Q: What surface of the target does this binder cover?

A: It covers a mostly helical face of a DUF7344 domain-containing protein from Halobacteria, where a hydrophobic patch is bordered by charged side chains. All structures and outcomes here come from computation, with no experimental test behind them.

Q: The target sequence is: MEHTSRADRVNAEDVSTTNTAEQERSTAPDVVLSIVAHEHRRAILQILDQTDTEVMAISTLVERVAEHIQNGDQSADEHRQRVRTALHHIHLPKLDACGMIVHDTETNQVRKTTGEPGQELLATIESYVTRE

The starting minibinder, 75 residues long, is: SKKRLEEYKKEYEEKHKAYKRKLKNKKNGQFFDKEDAEEQKDLSPETQKKNGEYVIKAIEFILKLLAEKIKKEEQ

Backbone model:
Amino acid sequence: MEHTSRADRVNAEDVSTTNTAEQERSTAPDVVLSIVAHEHRRAILQILDQTDTEVMAISTLVERVAEHIQNGDQSADEHRQRVRTALHHIHLPKLDACGMIVHDTETNQVRKTTGEPGQELLATIESYVTRE
Amino acid sequence: SKKRLEEYKKEYEEKHKAYKRKLKNKKNGQFFDKEDAEEQKDLSPETQKKNGEYVIKAIEFILKLLAEKIKKEEQ
């Protein structure tokens, strides 16, 4: 046993770092509301839910989101580039931080997640909102 | 407990009013954190309105769920 600070470090990190407010906040209804508030994030989740594969290349996801989200005045290349920038810098990080996806920046892939309480609430909200 | 559920319901009722007021006043991007609000400003006004309306309907659903849970606690 190296030193007693290990036990103190574990207790402090268990309370503040390992079982963080981030994990609890990622399943809170407020987090889900923030996620569904943007059509790009709704499109990402819908596309991943409709796909049979576990992972998707980000370039493929960008193309599908760009097809899903119309932009009337931009060329297709300009629209795709803006979608790519927004997904890379804003939307994928937000979805990853709350546990709705896994954003693998090393392989440029996105993996859908399952079993998270926030995902169950999200799916129920989408059913309710889109029913009409 | 029922008390806690009623406190949550009151919280989301206030959130519902606040979001409806912001949508009416065309402050749609102010529903989110600062970074998200700046990105929302690049969207068309129609899309910003639809995003806000989506959130308002989602809050209404949460309120319905809370009301149902409160009723079950009254048994």
């Amino acid at each position: 046993m190296e030193h007693t600070s290990r036990a103190d470090r574990v207790n402090a990190e268990d309370v503040s770092t390992t079982n963080t407010a981030e994990q609890e906040r990622s399943t809170a209804p407020d987090v889900v509301l923030s996620i569904v508030a943007h059509e790009h994030r709704r499109a990402i989740l819908q596309i991943l839910d409709q796909t049979d594969t576990e992972v998707m290349a980000i370039s493929t996801l960008v193309e599908r989101v760009a097809e899903h989200i119309q932009n009337g005045d931009q060329s297709a290349d300009e629209h795709r580039q803006r979608v790519r920038t927004a997904l890379h810098h804003i939307h994928l990080p937000k979805l990853d931080a709350c546990g709705m996806i896994v954003h693998d920046t090393e392989t440029n892939q996105v993996r859908k997640t399952t079993g998270e309480p926030g995902q169950e609430l999200l799916a129920t909200i989408e059913s309710y909102v889109t029913r009409e | 407990s029922k008390k806690r559920l009623e406190e949550y319901k009151k919280e989301y009722e206030e959130k519902h009013k606040a979001y409806k007021r912001k949508l009416k006043n065309k402050k749609n991007g102010q529903f989110f954190d600062k970074e998200d609000a700046e990105e929302q400003k690049d969207l068309s006004p129609e899309t910003q309105k639809k995003n806000g309306e989506y959130v308002i309907k989602a809050i209404e659903f949460i309120l319905k769920l809370l009301a149902e849970k409160i009723k079950k606690e009254e048994q």

How do they fit together?

A: The binder's first helix lies against target Pro29, Asp30 and Leu33. Its second brings acidic side chains toward target His38, Arg41 and Lys94. Its third covers target Val36, Ala37 and Arg42, along with Ile125, Tyr128 and Val129. Each variant is compared with the parent, meaning the best design so far.

Q: What happens with p.Phe61Ile and p.Lys69Glu in the binder's third helix?

A: The pair ranks better and is carried forward. The smaller Ile61 keeps phenylalanine's packing against target Ile125 and Tyr128 but lets go of Thr124, while position 69 has no lasting contact either way. Salt bridges also rearrange, with binder Glu39 now reaching target Arg41 and Lys94. Neither replacement can be credited alone.

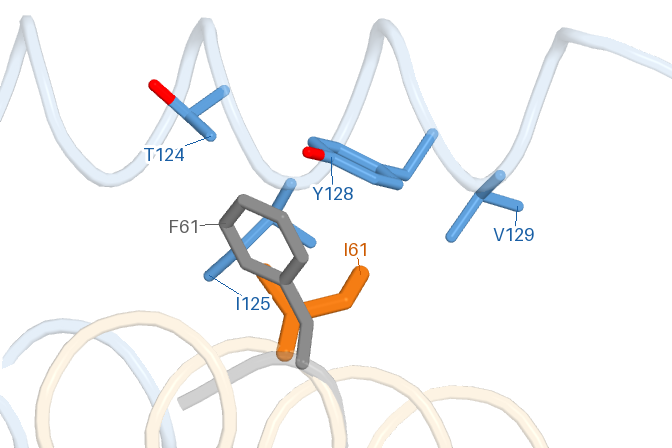
The site of p.Phe61Ile, with the old side chain gray, the new one orange, and target Thr124, Ile125, Tyr128 and Val129 blue. Each close-up shows one of several predicted models, with close polar atoms joined by dashes; the description keeps to bonds found in a majority of the models.

Q: And p.Asp42Pro, in the loop after the second helix?

A: It is expected to help, and joins the parent. Aspartate only grazes target Arg82, and proline has no steady partner. Proline restricts the backbone, so it may settle the loop between the helices. Elsewhere, binder Tyr54 gains a hydrogen bond to target Glu126, while binder Tyr12 stops hydrogen bonding to target Asp30.

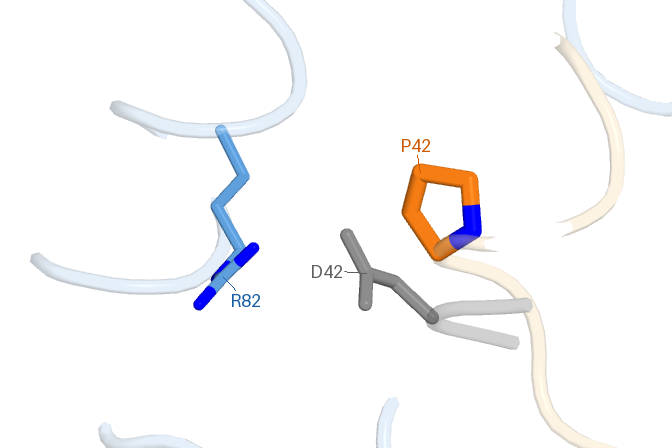
The replacement p.Asp42Pro beside target Arg82.

Q: How does p.Tyr8Phe fare together with p.Leu65Arg?

A: This variant ranks far worse. In the first helix, Phe8 rests on target Pro29 as tyrosine does. In the third, Arg65 brushes target Leu121 and Thr124 but loses leucine's light touch on Tyr128, and the binder shifts position. Either the missing hydroxyl or a charge beside hydrophobic surface could be responsible.

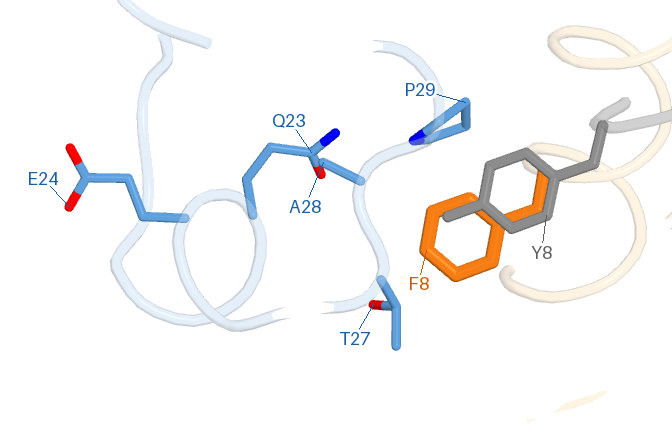
A view of p.Tyr8Phe with target Glu24, Thr27 and Pro29.

Q: What about p.Lys3Glu with p.Glu39Asp?

A: Together they are predicted to weaken binding. Binder position 3 has no stable contact before or after. In the second helix, Asp39 still meets target His38 and Ile90 but lacks glutamate's salt bridges to Arg41 and Lys94. Shorter reach is a plausible cause, though it is not isolated here.

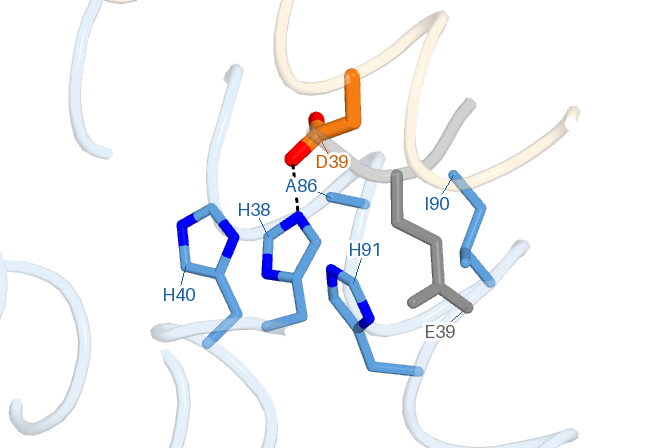
An overlay of p.Glu39Asp in the new pose, near target His38 and Ile90.

Q: What does p.Tyr12Ile do in the first helix?

A: It ranks worse. Tyrosine lies against target Pro29 and Leu33, whereas isoleucine only skims Asp30. Nearby binder residues Glu11 and Lys15 lose packing too, suggesting that hydrophobic character alone is not enough here.

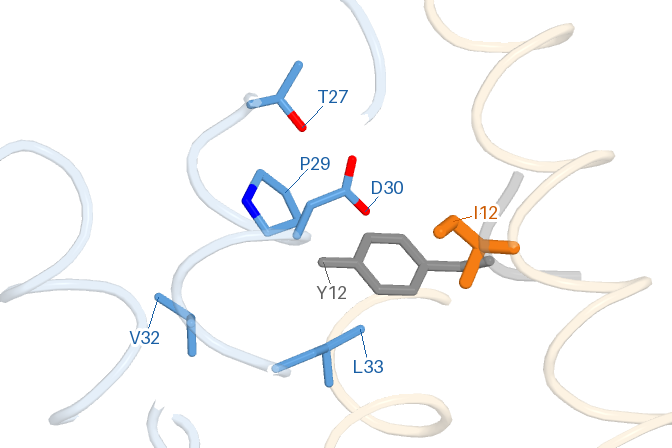
Target Pro29, Asp30 and Leu33 around p.Tyr12Ile.

Q: And p.Tyr54His, in the third helix?

A: A large loss of binding is predicted. Tyrosine fits against target Val36, Arg42, Ile125 and Val129 and hydrogen bonds to Glu126. With histidine, the binder cannot be placed reliably, so its contacts are unknown. The smaller, more polar ring probably cannot span that site.

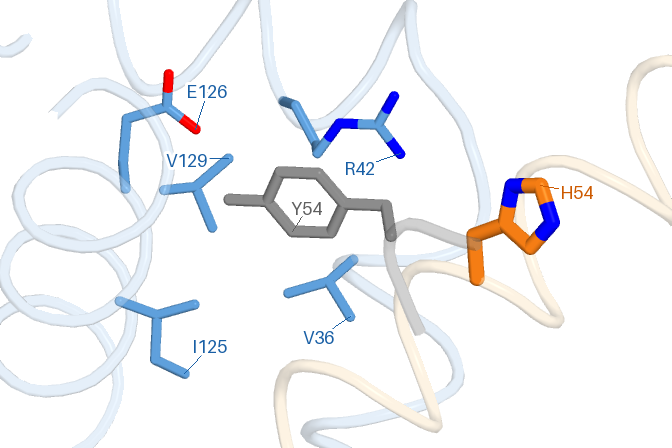
The replacement p.Tyr54His laid onto the parent's pose, among target Val36, Arg42, Ile125, Glu126 and Val129.

Q: How does p.Tyr12His compare with the parent?

A: It ranks far worse. Tyrosine's packing gives way to glancing contact with target Pro29, Asp30 and Leu33, and the binder moves. Histidine is aromatic, but may be too small and polar to stand in.

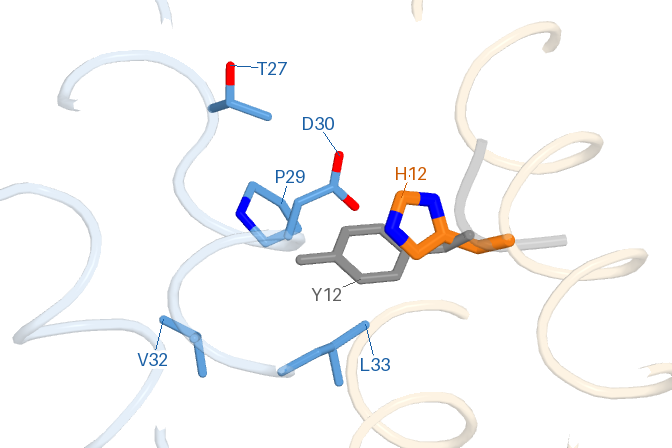
A close-up of p.Tyr12His with target Pro29, Asp30 and Leu33.

Q: What comes of p.Ser1Arg, at the binder's amino terminus?

A: It is expected to hurt considerably. Neither residue holds a steady contact with the target. Farther away, target Lys94 trades binder Asp36 for Asp33, among other polar rearrangements, but the local contacts do not explain the result.

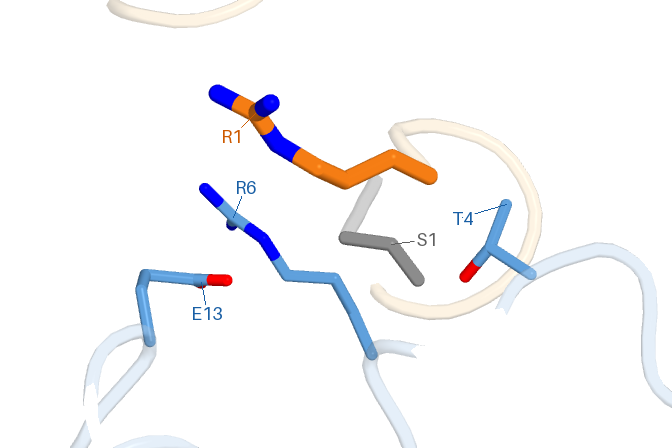
An overlay of p.Ser1Arg in the new pose, with target Thr4, Arg6 and Glu13.

Q: And p.Ser1Pro combined with p.Glu39Tyr?

A: That combination ranks far worse. Binder position 1 stays unengaged. Tyr39 leans on target His89 and Ile90, giving up the salt bridges to Arg41 and Lys94 and the backbone hydrogen bond with His38, and the binding pose changes. Losing the acid may matter, although proline's share is unknown.

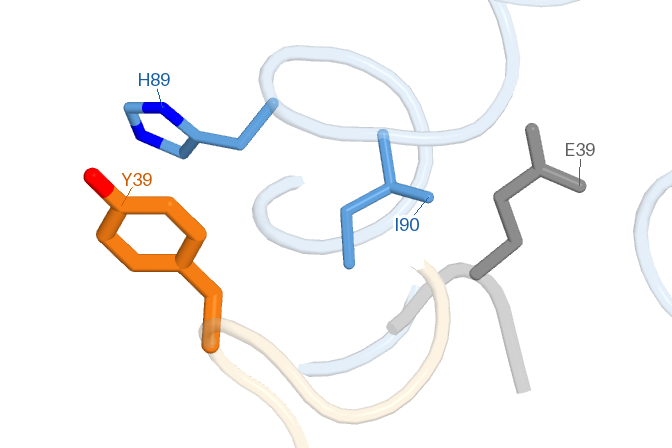
Target His89 and Ile90 beside p.Glu39Tyr, overlaid in the new pose.

Q: What is predicted for p.Tyr12Glu?

A: Binding is predicted to weaken. Glutamate abandons tyrosine's contacts with target Pro29 and Leu33 and finds no steady substitute. An acid is probably ill suited to a nonpolar spot next to target Asp30.

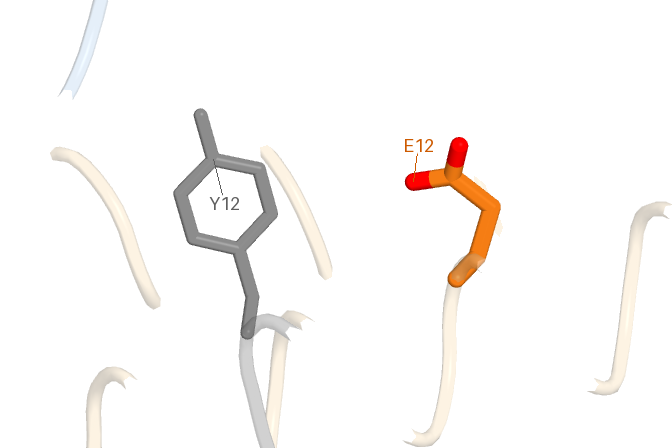
An overlay of p.Tyr12Glu in the new pose, with no target residue close enough to draw.

Q: How about p.Arg4Asn and p.Tyr19Arg, both in the first helix?

A: They are expected to hurt badly. Asn4 loses arginine's salt bridge to target Glu24. Binder position 19 swaps a faint contact with target Leu33 for one with Pro29 as the binder repositions. The lost charge pair could contribute, but the replacements cannot be separated.

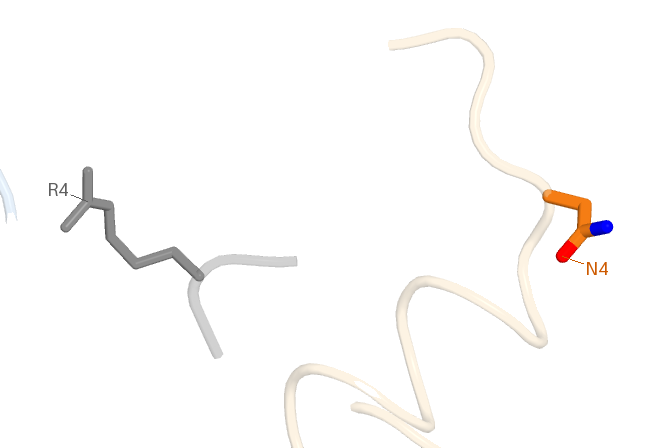
The replacement p.Arg4Asn overlaid in the new pose, with no target residue within drawing range.

Q: What does p.Tyr12Phe show?

A: It ranks worse, even though phenylalanine keeps the packing against target Pro29 and Leu33. Binder Glu11 and Lys15 lose their packing on those same residues. The hydroxyl may help position the helix, but it makes no steady hydrogen bond to the target in the parent, so the contacts do not fully explain the preference.

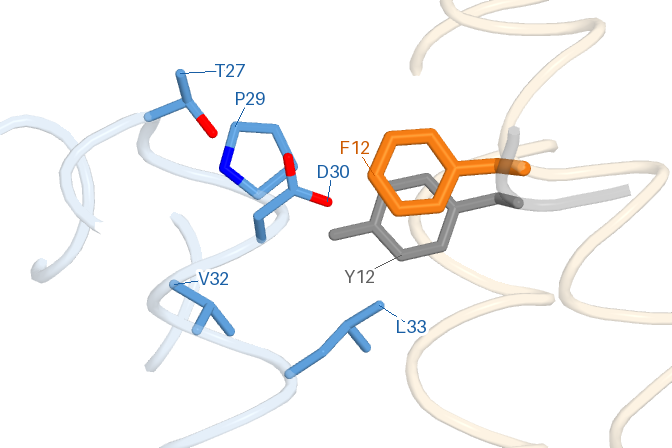
The site of p.Tyr12Phe, facing target Pro29, Asp30 and Leu33.

Q: And p.Asn51Lys, in the third helix?

A: This is predicted to weaken binding sharply. Asparagine hydrogen bonds to target Arg42 and to the backbone of target Ala37 and Glu39, while nestling against Ala37 and His38. Lysine retains only the bond to Ala37. A short amide both donates and accepts hydrogen bonds, which probably suits this site better than a long side chain that only donates.

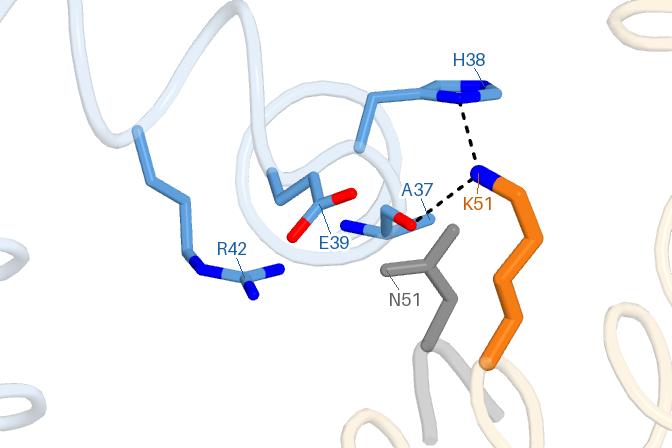
Target Ala37, His38, Glu39 and Arg42 around p.Asn51Lys.

Q: Where does p.Lys3Gly with p.Val55Lys rank?

A: Worse than the parent. Binder position 3 still has no steady partner. In the third helix, Lys55 keeps valine's contact with target Ala37 and adds Leu33, while the first helix loses some packing. Lysine's charge may be unwelcome on this hydrophobic patch, or glycine may loosen the first helix.

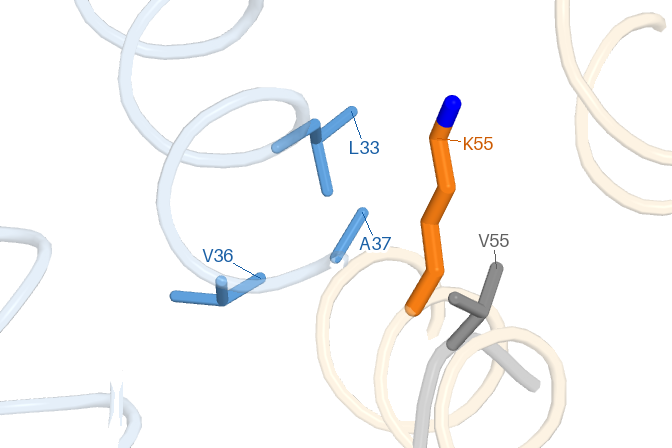
A view of p.Val55Lys with target Leu33, Val36 and Ala37.

Q: What follows from p.Ala58Lys, one helical turn along?

A: It is expected to hurt greatly. Alanine sits just within reach of target Val36 and Ile125, and with lysine no dependable arrangement of the complex emerges. There is probably too little room for a long, charged side chain.

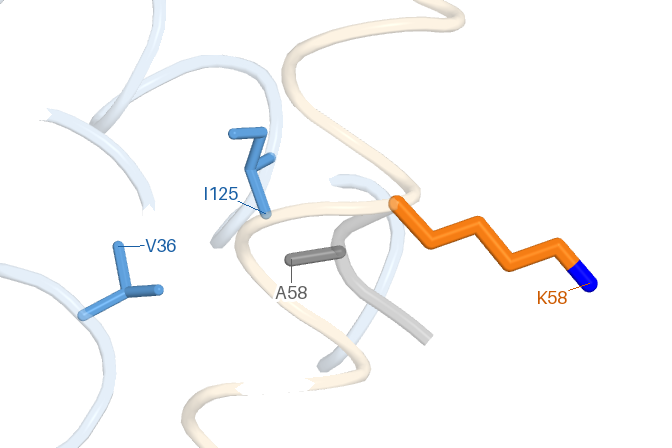
The replacement p.Ala58Lys laid onto the parent's pose, beside target Val36 and Ile125.

Q: And p.Gln40Met together with p.Tyr54Trp?

A: The variant ranks far worse. In the second helix, Met40 touches target His38 but loses glutamine's hydrogen bond to the Ala37 backbone. Trp54 keeps target Val36, Arg42 and Ile125 and gains Leu122, but loses Val129 and the bond to Glu126, and the binder is displaced. Added hydrophobic bulk apparently does not repay the lost hydrogen bonds, though neither replacement can be blamed alone.

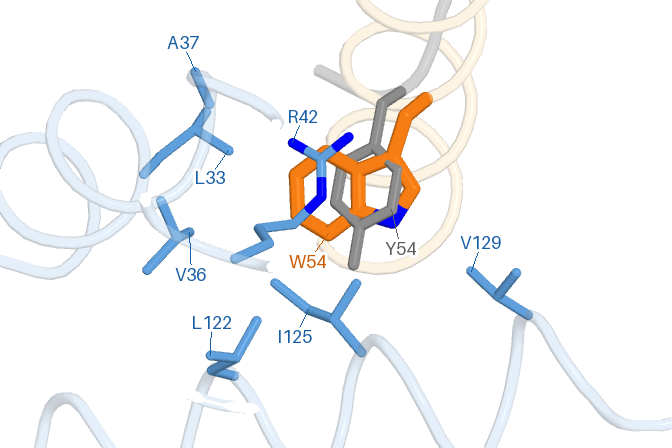
A close-up of p.Tyr54Trp among target Val36, Arg42, Leu122, Ile125 and Val129.

Q: What about p.Glu7Arg, in the first helix?

A: It is predicted to strengthen binding, and is kept. Glutamate has no steady target contact, whereas arginine forms a salt bridge with target Glu24. Binder Arg4 gains a hydrogen bond to target Gln23, and binder Tyr8 now packs against target Glu24 and bonds to Thr27. Reversing the charge seems to draw this end of the helix onto the target.

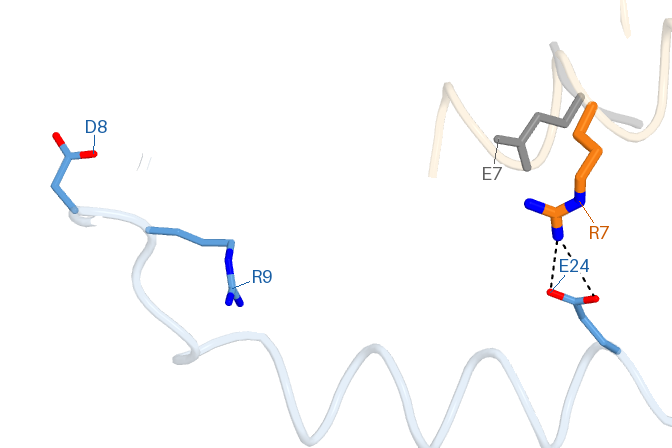
The site of p.Glu7Arg, with target Asp8, Arg9 and Glu24.

Q: Which design ranks best overall?

A: The one carrying p.Glu7Arg, p.Asp42Pro, p.Phe61Ile and p.Lys69Glu. It ranks far better than the start, and its interface is predicted with confidence.

Its sequence is: SKKRLERYKKEYEEKHKAYKRKLKNKKNGQFFDKEDAEEQKPLSPETQKKNGEYVIKAIEIILKLLAEEIKKEEQ

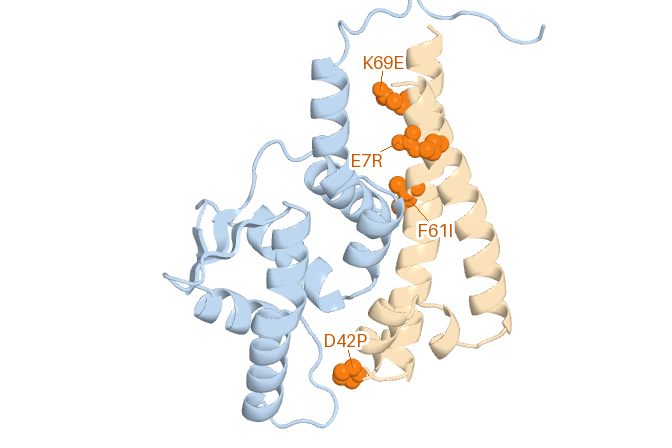
The whole final complex, with the target pale blue, the binder pale orange, and side chains that differ from the start as orange spheres.

Q: So what does this target want from a binder?

A: On the binder's third helix, the predictions favor Asn51, whose amide bonds to the target backbone, and Tyr54, which combines ring packing with a hydrogen bond. Beside them, a small Ala58 and nonpolar Val55, Ile59, Ile61 and Ile62 cover the patch around target Leu33, Ala37 and Ile125. On the first helix, Tyr12 is preferred to isoleucine, histidine, glutamate and even phenylalanine against target Pro29 and Leu33.

Around the rim, they favor complementary charge: binder Arg7 facing target Glu24, binder Lys15 facing target Asp30, and binder Glu39 reaching target Arg41 and Lys94. Proline is favored in the binder's loop at 42.

They argue against lysine at binder positions 51 and 58, histidine at 54 and, for unclear reasons, arginine at 1. Keeping binder Arg4, Tyr8, Glu39, Gln40 and Val55 also looks prudent, although that evidence comes only from paired replacements.